User: The target is a HEPN domain-containing protein from Mycobacteriaceae.

Target sequence: MPQAWKPGRETIADLIERRHLERISGDAANGTYLGREATQRLSGARAALEADPAGAFALAYDALRQAVTALLVQQGLRPRSEGGHIAIVEAVQAQFGDAFGPLNSMRRVRNQLEYPRNPSDLDIDRSDAQAAIDTAQRLIEAAERLMPELGMWRPD

Starting nanobody, numbered sequentially along the chain: QVQLQESGGGLVQAGGSLRLSCAASGRVSSIQVGGWYRQAPGKEREFVATINSGGRTNYADSVKGRFTISRDNAKNTVYLQMNSLKPEDTAVYYCAADLYLALVPGRSEEIFDYWGQGTQVTVSS

A model of the two together, with the target as the first chain:
């Protein structure tokens, strides 16, 4: 039986208090659905790679974010829509340290693609997108290995 | 924790050269993307150059042909060789780094987690 994940307890409690995370229970506290969606999203990233490297990058980021969100949902922690991407990064850093560090790096690049200031901000080439896909694959696999270790989060 | 330390700034006459260094130190400090930005008095900080772990580079148009960004992975250090310096190059130069993903970022400074404290470069006419 998996136990509550102890690292980052104070940070998680603070995120809940600030209403960036919410506690959920029952059937909703099941991250396996998001884990399967992450794998499907990454397959989409591979399919887009040659035609649309920037799109492939965005899909790889989404895949990784979904896999990391699955780890939180498995613990009964759901990001709220307001500020959810940042809350995920903070929670994962607190619980798992640098293991998922590429998530925030990819988020910042995805934001650059969404809100470009100049033409070079849109210039993701195939090798950039491939690196993102490879990184997402490795970290999705790491998330899958962690899932059985995660029980419902508790403040104490 | 990672710390970035710039060095190599100073006063130089127009047409001269300087080489800036940025060394990363601390736990797990392999630079995946390194960058240089600069800020002149009263102006916004602006992009100068970036380099990723594979050696791919990007430059601001104002410095192409005069500045060269490079790296030494063994020393975890990024360099900026500045040649043919002009008074317009006078600024505080900041090193920036991302340690997790080897992308060639655009010109946005928002992608970097880590920043040095800056080194002054002054080019006299």
């Amino acid at each position: 039986m998996p136990q509550a994940w102890k690292p980052g307890r104070e940070t998680i409690a603070d995120l809940i208090e600030r209403r960036h995370l919410e506690r959920i229970s029952g059937d909703a506290a099941n991250g396996t659905y998001l884990g399967r969606e992450a794998t499907q999203r990454l397959s989409g990233a591979r399919a887009a790679l040659e035609a649309d490297p920037a799109g492939a990058f965005a899909l790889a980021y989404d895949a990784l974010r979904q896999a990391v969100t699955a780890l939180l949902v498995q613990q009964g922690l759901r990001p709220r829509s307001e500020g959810g991407h940042i809350a995920i990064v903070e929670a994962v850093q607190a619980q798992f340290g640098d293991a998922f560090g590429p998530l925030n790096s990819m988020r910042r690049v995805r934001n650059q693609l969404e809100y470009p200031r100049n033409p070079s901000d849109l210039d993701i080439d195939r090798s950039d997108a491939q690196a993102a896909i490879d990184t997402a694959q490795r970290l999705i696999e790491a998330a899958e290995r962690l899932m059985p270790e995660l029980g419902m989060w508790r403040p104490d | 924790q990672v710390q970035l330390q710039e060095s190599g700034g100073g006063l130089v006459q127009a047409g001269g050269s300087l080489r800036l260094s940025c060394a990363a130190s601390g736990r797990v400090s392999s630079i995946q993307v390194g960058g240089w930005y600069r800020q002149a008095p009263g102006k916004e900080r602006e992009f100068v150059a970036t380099i990723n772990s594979g050696g791919r580079t990007n430059y601001a148009d104002s410095v192409k042909g005069r500045f060269t960004i490079s790296r030494d992975n063994a020393k975890n250090t990024v360099y900026l060789q500045m040649n043919s310096l002009k008074p317009e190059d006078t600024a505080v130069y900041y090193c920036a780094a991302d340690l997790y993903l080897a992308l060639v970022p655009g010109r946005s400074e928002e992608i970097f987690d880590y920043w040095g404290q800056g080194t002054q470069v002054t080019v006299s006419s």

Advisor: All structures and binding effects discussed here are computed, not measured.

User: What do Y100M, L101Y, L103E and F112E do together in CDR3?

Advisor: This variant is predicted to bind far worse. In the starting parent, binder Y100 hydrogen-bonds to target D98 and lies against G101 and P102, while the two leucines cover target F57, M106, V109 and nearby residues. The variant cannot be placed reliably, but added bulk and charge may suit this largely nonpolar patch poorly.

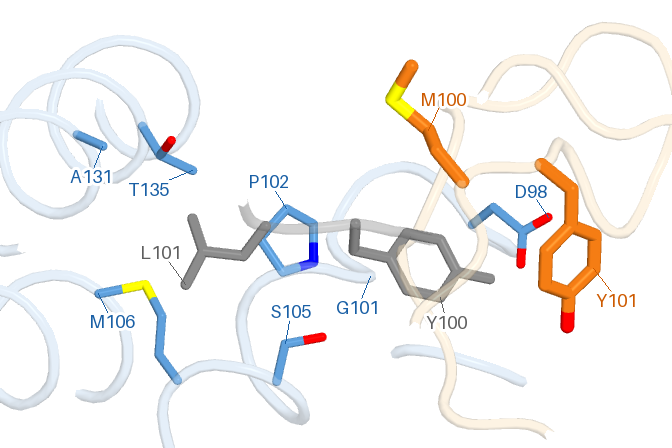
Y100M and L101Y are overlaid on the parent's pose near target D98, P102 and M106, with old side chains gray, new ones orange and target residues blue. In every panel, a dashed line is a polar contact in that particular model; some don't hold up in repeat predictions, and the text doesn't count them.

User: What about R56F with S108F?

Advisor: The pair is expected to reduce affinity greatly. Binder R56, in CDR2, forms salt bridges with target D125 and D128, which phenylalanine cannot make, and the small binder S108 rests against target Q112. The new pose is uncertain, so neither lost charge nor crowding can be singled out.

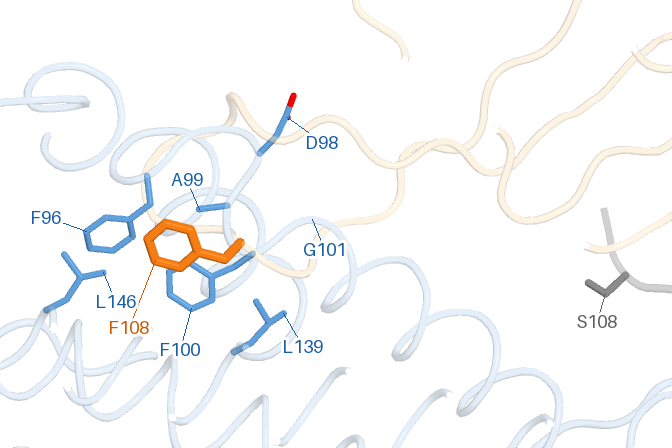
S108F is overlaid on the parent's pose, with target F96, D98 and F100 drawn.

User: And Y100H with I111A?

Advisor: The predicted effect is negative. Both side chains shrink, which may cost binder Y100 its fit against target G101 and P102, and binder I111 its hydrophobic contact with target V109. No dependable pose is available to check this.

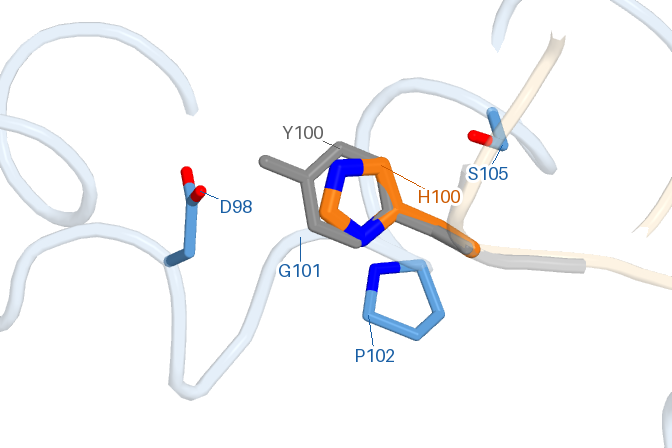
Y100H is shown with target D98, G101, P102 and S105.

User: How do P105R and E110R fare?

Advisor: They are expected to enhance affinity, and this variant becomes the parent. Binder P105 only grazes target Q112, whereas R105 forms a salt bridge with target D123 and lies against D125. Binder position 110 trades a backbone hydrogen bond to target R108 for a salt bridge with D121 and a hydrogen bond to the Y115 backbone, despite approaching the positive R117. Binder E109 also pairs with target R117, while binder R56 loses its salt bridges.

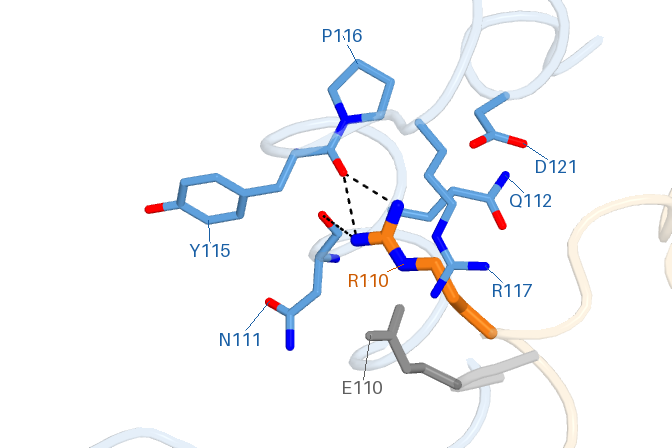
E110R is shown among target Q112, Y115, R117 and D121.

User: What happens with Y100F and R105L?

Advisor: Binding is predicted to be much weaker, with no trustworthy pose. Phenylalanine lacks the hydroxyl that bonds to target D98, and leucine cannot pair with target D123. Either replacement could be responsible, through shape as well as polarity.

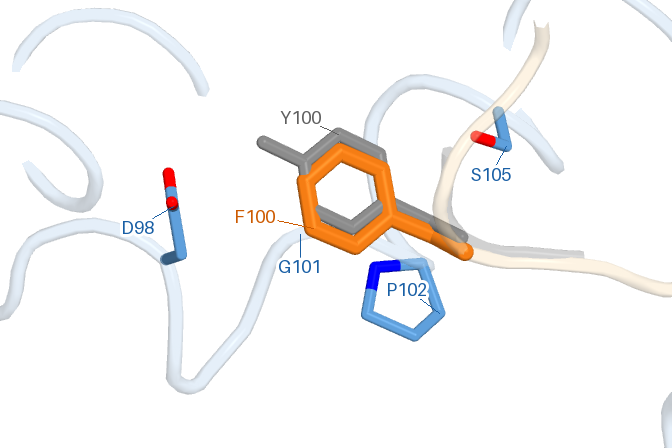
Y100F appears beside target D98, G101, P102 and S105.

User: What about V104R and G106A?

Advisor: This variant is predicted to bind far more tightly and is the new parent. Binder R104 keeps valine's backbone hydrogen bond to target D128, adding a salt bridge with D125 and a hydrogen bond to S127. Binder R105 now pairs with target D125 too. Positive charge on this acidic patch is the likely benefit, although A106, which makes no lasting contact, could help by stiffening the loop.

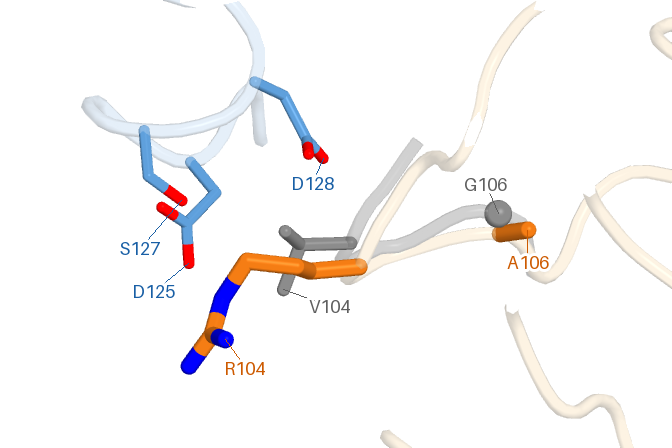
V104R and G106A are shown with target D125, S127 and D128.

User: And R104N with F112W?

Advisor: That combination is computed to be unfavorable. Asparagine preserves the hydrogen bonds to target S127 and D128, but target D125 loses its salt bridges to both binder 104 and 105. Either ring at binder 112 only brushes target R108, so the missing charge is the likelier cause.

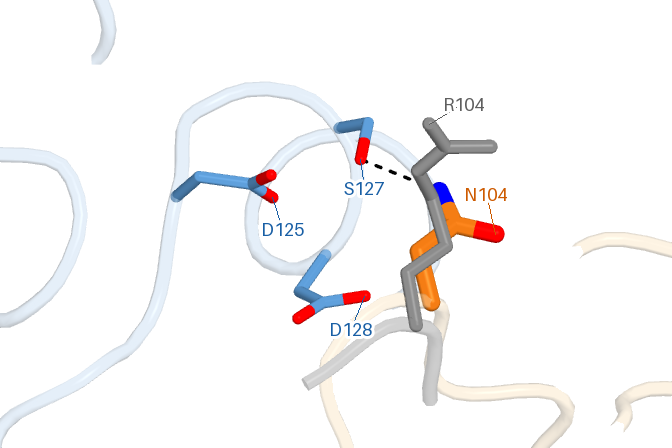
R104N is drawn beside target D125, S127 and D128.

User: What do R110E and D113E do?

Advisor: The predicted effect is positive, and both carry forward. Restoring binder E110 keeps the contact with target Q112 and gives up the D121 salt bridge, but removes a positive charge next to target R117. Binder E113 stays against target R108 without aspartate's salt bridge. Binder R105 and R107 gain backbone-to-backbone hydrogen bonds with target D123 and D121. These and the eased repulsion may outweigh the losses, which include binder Y100's hydrogen bond to target D98.

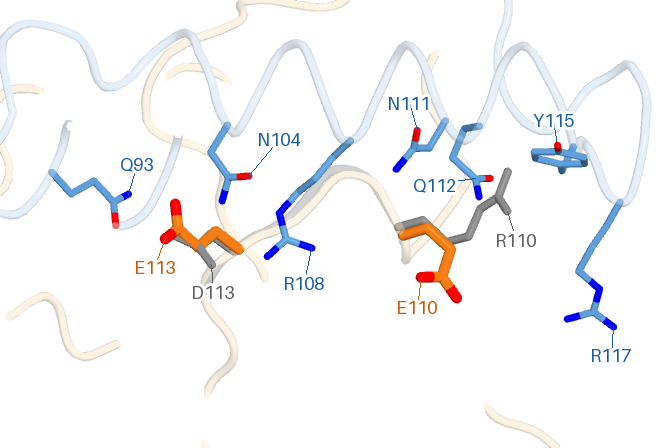
R110E and D113E appear with target R108, Q112 and R117.

User: How about S29D, Q32K and V33L in CDR1, plus R105F?

Advisor: This variant is predicted to bind better and takes over as parent. Binder F105 gives up the salt bridge with target D123 but keeps the backbone bond and adds a nonpolar contact with target L122. Binder D98 and E113 regain salt bridges with target R108. The three CDR1 residues make no persistent target contact, yet may act indirectly, so F105 cannot take sole credit.

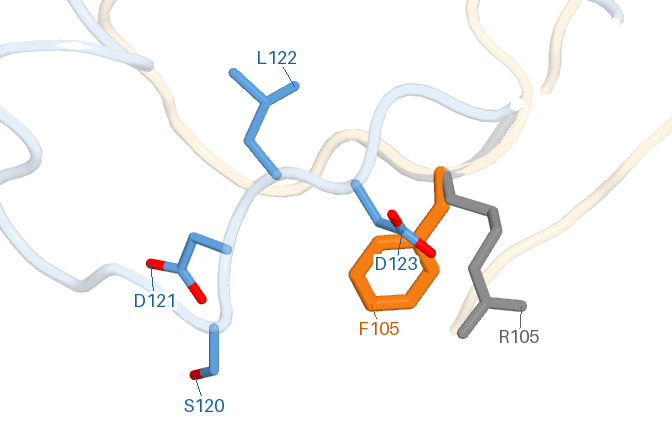
R105F is shown with target S120, D121, L122 and D123.

User: What is the effect of L101R with E113Y?

Advisor: Affinity is expected to fall sharply. Binder L101 sits against target S105 and M106, where a charge may be hard to accommodate, and tyrosine cannot replace E113's salt bridge with target R108. This reasoning rests on the parent, because the variant's placement is unreliable.

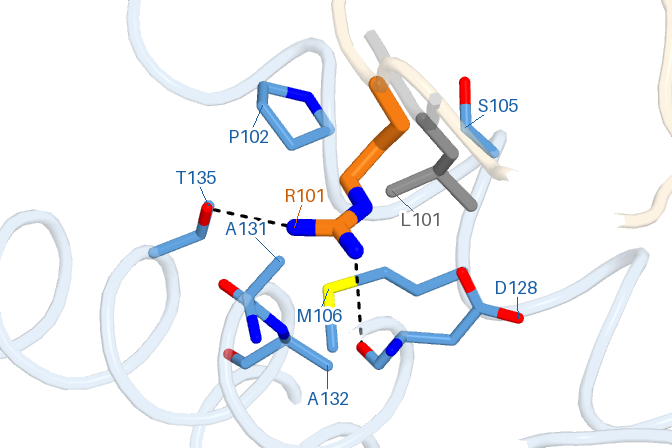
L101R is drawn with target S105, M106, D128 and A131.

User: And R107Y with F112D?

Advisor: The pair is computed to be strongly unfavorable. The pose shifts, and binder position 107 leaves its backbone bond with target D121 to lie against target R108 and V109. Binder D112 forms salt bridges with target R107 and R108, where phenylalanine made little contact. However, binder F105 loses its contact with target L122 and its backbone bond to D123, and the new interactions apparently do not compensate.

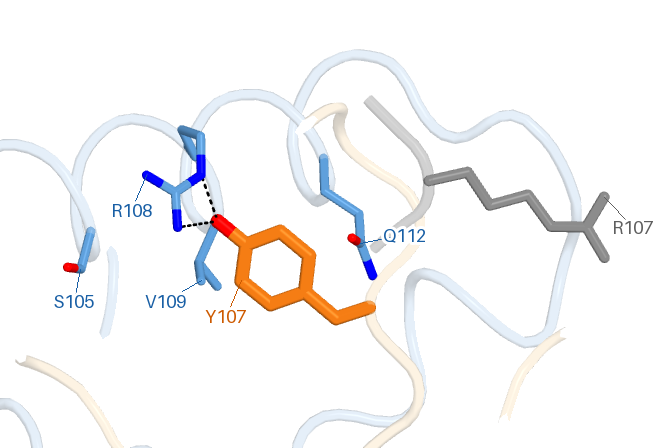
R107Y is shown near target R108, V109 and Q112, with the parent overlaid on the new pose.

User: What about A102T, L103R, F112Q and E113Q?

Advisor: This variant is predicted to bind far worse. In a shifted pose, binder 103 moves from target D128 to V109 and Q112. Binder Q113 hydrogen-bonds to target S105, and target R108 loses its salt bridges to binder 98 and 113. Binder 102 and 112 remain marginal, which points toward the other two replacements without isolating either.

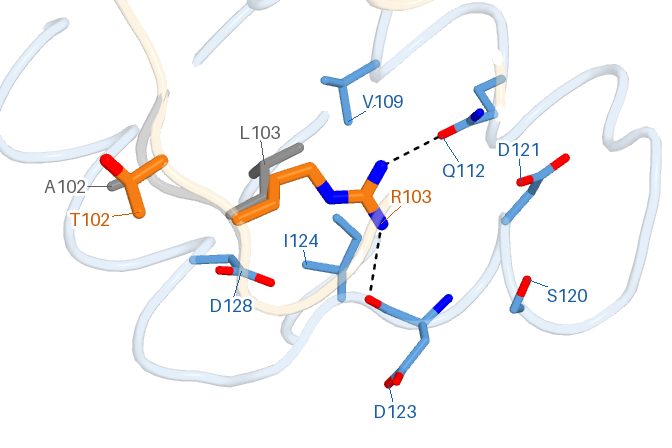
L103R and A102T appear with target V109, Q112 and D128.

User: How do L103N, R104H, E109S and E113W fare?

Advisor: Their predicted effect is strongly negative. Binder positions 104, 109 and 113 lose salt bridges with target D125, R117 and R108, respectively, and N103 scarcely reaches target D128, where leucine rested. Binder H104 finds target V109, and W113 meets target Q93, G101 and N104, seemingly a poor exchange for the charge pairs.

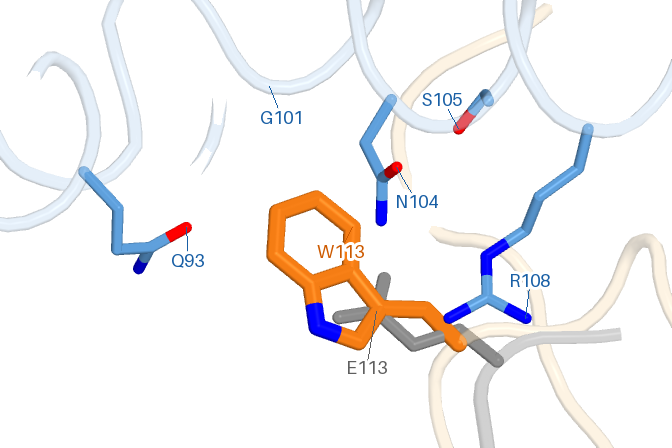
E113W is drawn among target Q93, G101, N104 and R108.

User: What happens with A106T and E110D?

Advisor: Predicted binding is essentially unchanged, so the parent stays. Binder T106 hydrogen-bonds to the backbone of target D121, which alanine only skims, and D110 adds a salt bridge with target R117. These gains may be offset as binder L103 loses its contact with target D128 and binder F105 its backbone bond to target D123.

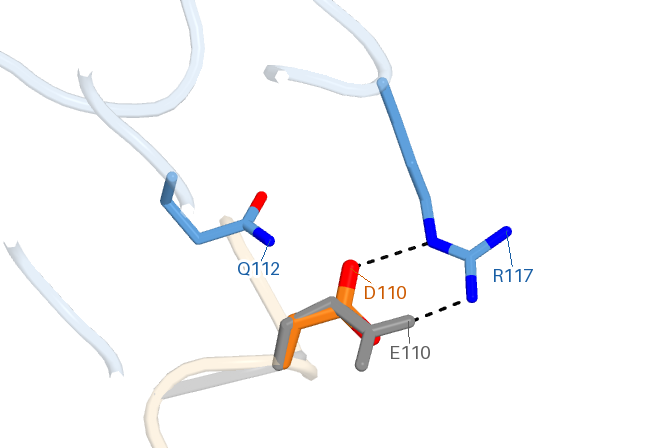
E110D is shown beside target Q112 and R117.

User: And E110D with R107Y?

Advisor: This variant is predicted to bind more weakly. Binder D110 again pairs with target R117, but Y107 merely brushes target S120, and binder 105, 107 and 108 lose their backbone bonds to target D123 and D121. Since E110D also occurs in a neutral variant and R107Y in another unfavorable one, tyrosine is the likelier cause.

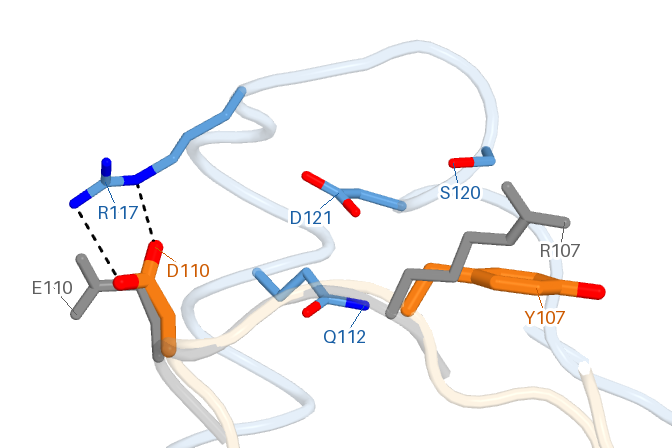
E110D and R107Y appear with target Q112, R117, S120 and D121.

User: Which design ranks highest overall?

Advisor: It is the parent formed by adding S29D, Q32K, V33L and R105F, which is predicted to bind far better than the start and has a confidently modelled interface. Relative to the start, it carries S29D, Q32K, V33L, V104R, P105F, G106A and D113E.

Final sequence: QVQLQESGGGLVQAGGSLRLSCAASGRVDSIKLGGWYRQAPGKEREFVATINSGGRTNYADSVKGRFTISRDNAKNTVYLQMNSLKPEDTAVYYCAADLYLALRFARSEEIFEYWGQGTQVTVSS

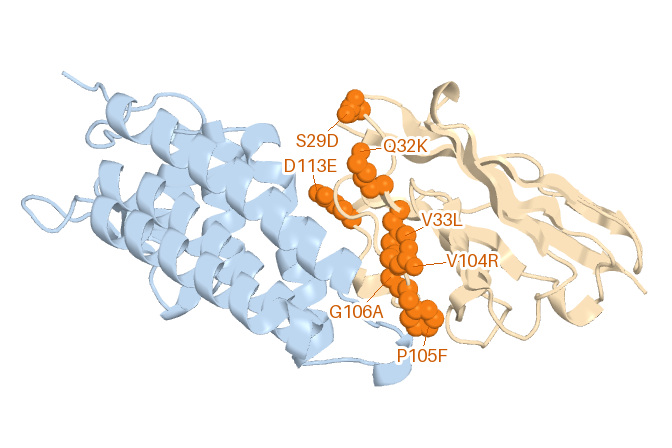
The whole final complex shows the target in pale blue, the binder in pale orange and the side chains that differ from the start as orange spheres.

User: What does this target want from a binder?

Advisor: The predictions favor a CDR3 that matches the target's charged patches: arginine at binder 104 for target D125, acidic residues at binder 98 and 113 for target R108, and glutamate at binder 109 for target R117. Outside that loop, binder R27 pairs with target D98, and binder E44 with target R117.

They also favor aromatic or aliphatic side chains at binder Y100, L101, L103, F105 and I111, which meet target P102, M106, D128, L122 and V109, respectively. Backbone pairing of binder 105, 107 and 108 with target D123 and D121 appears worth preserving.

The predictions argue against replacing binder Y100, putting a charge at 101 or 103, removing the charge at 104 or 113, or placing tyrosine at 107. Each of these warnings comes from combined replacements, so the individual effects remain inferences.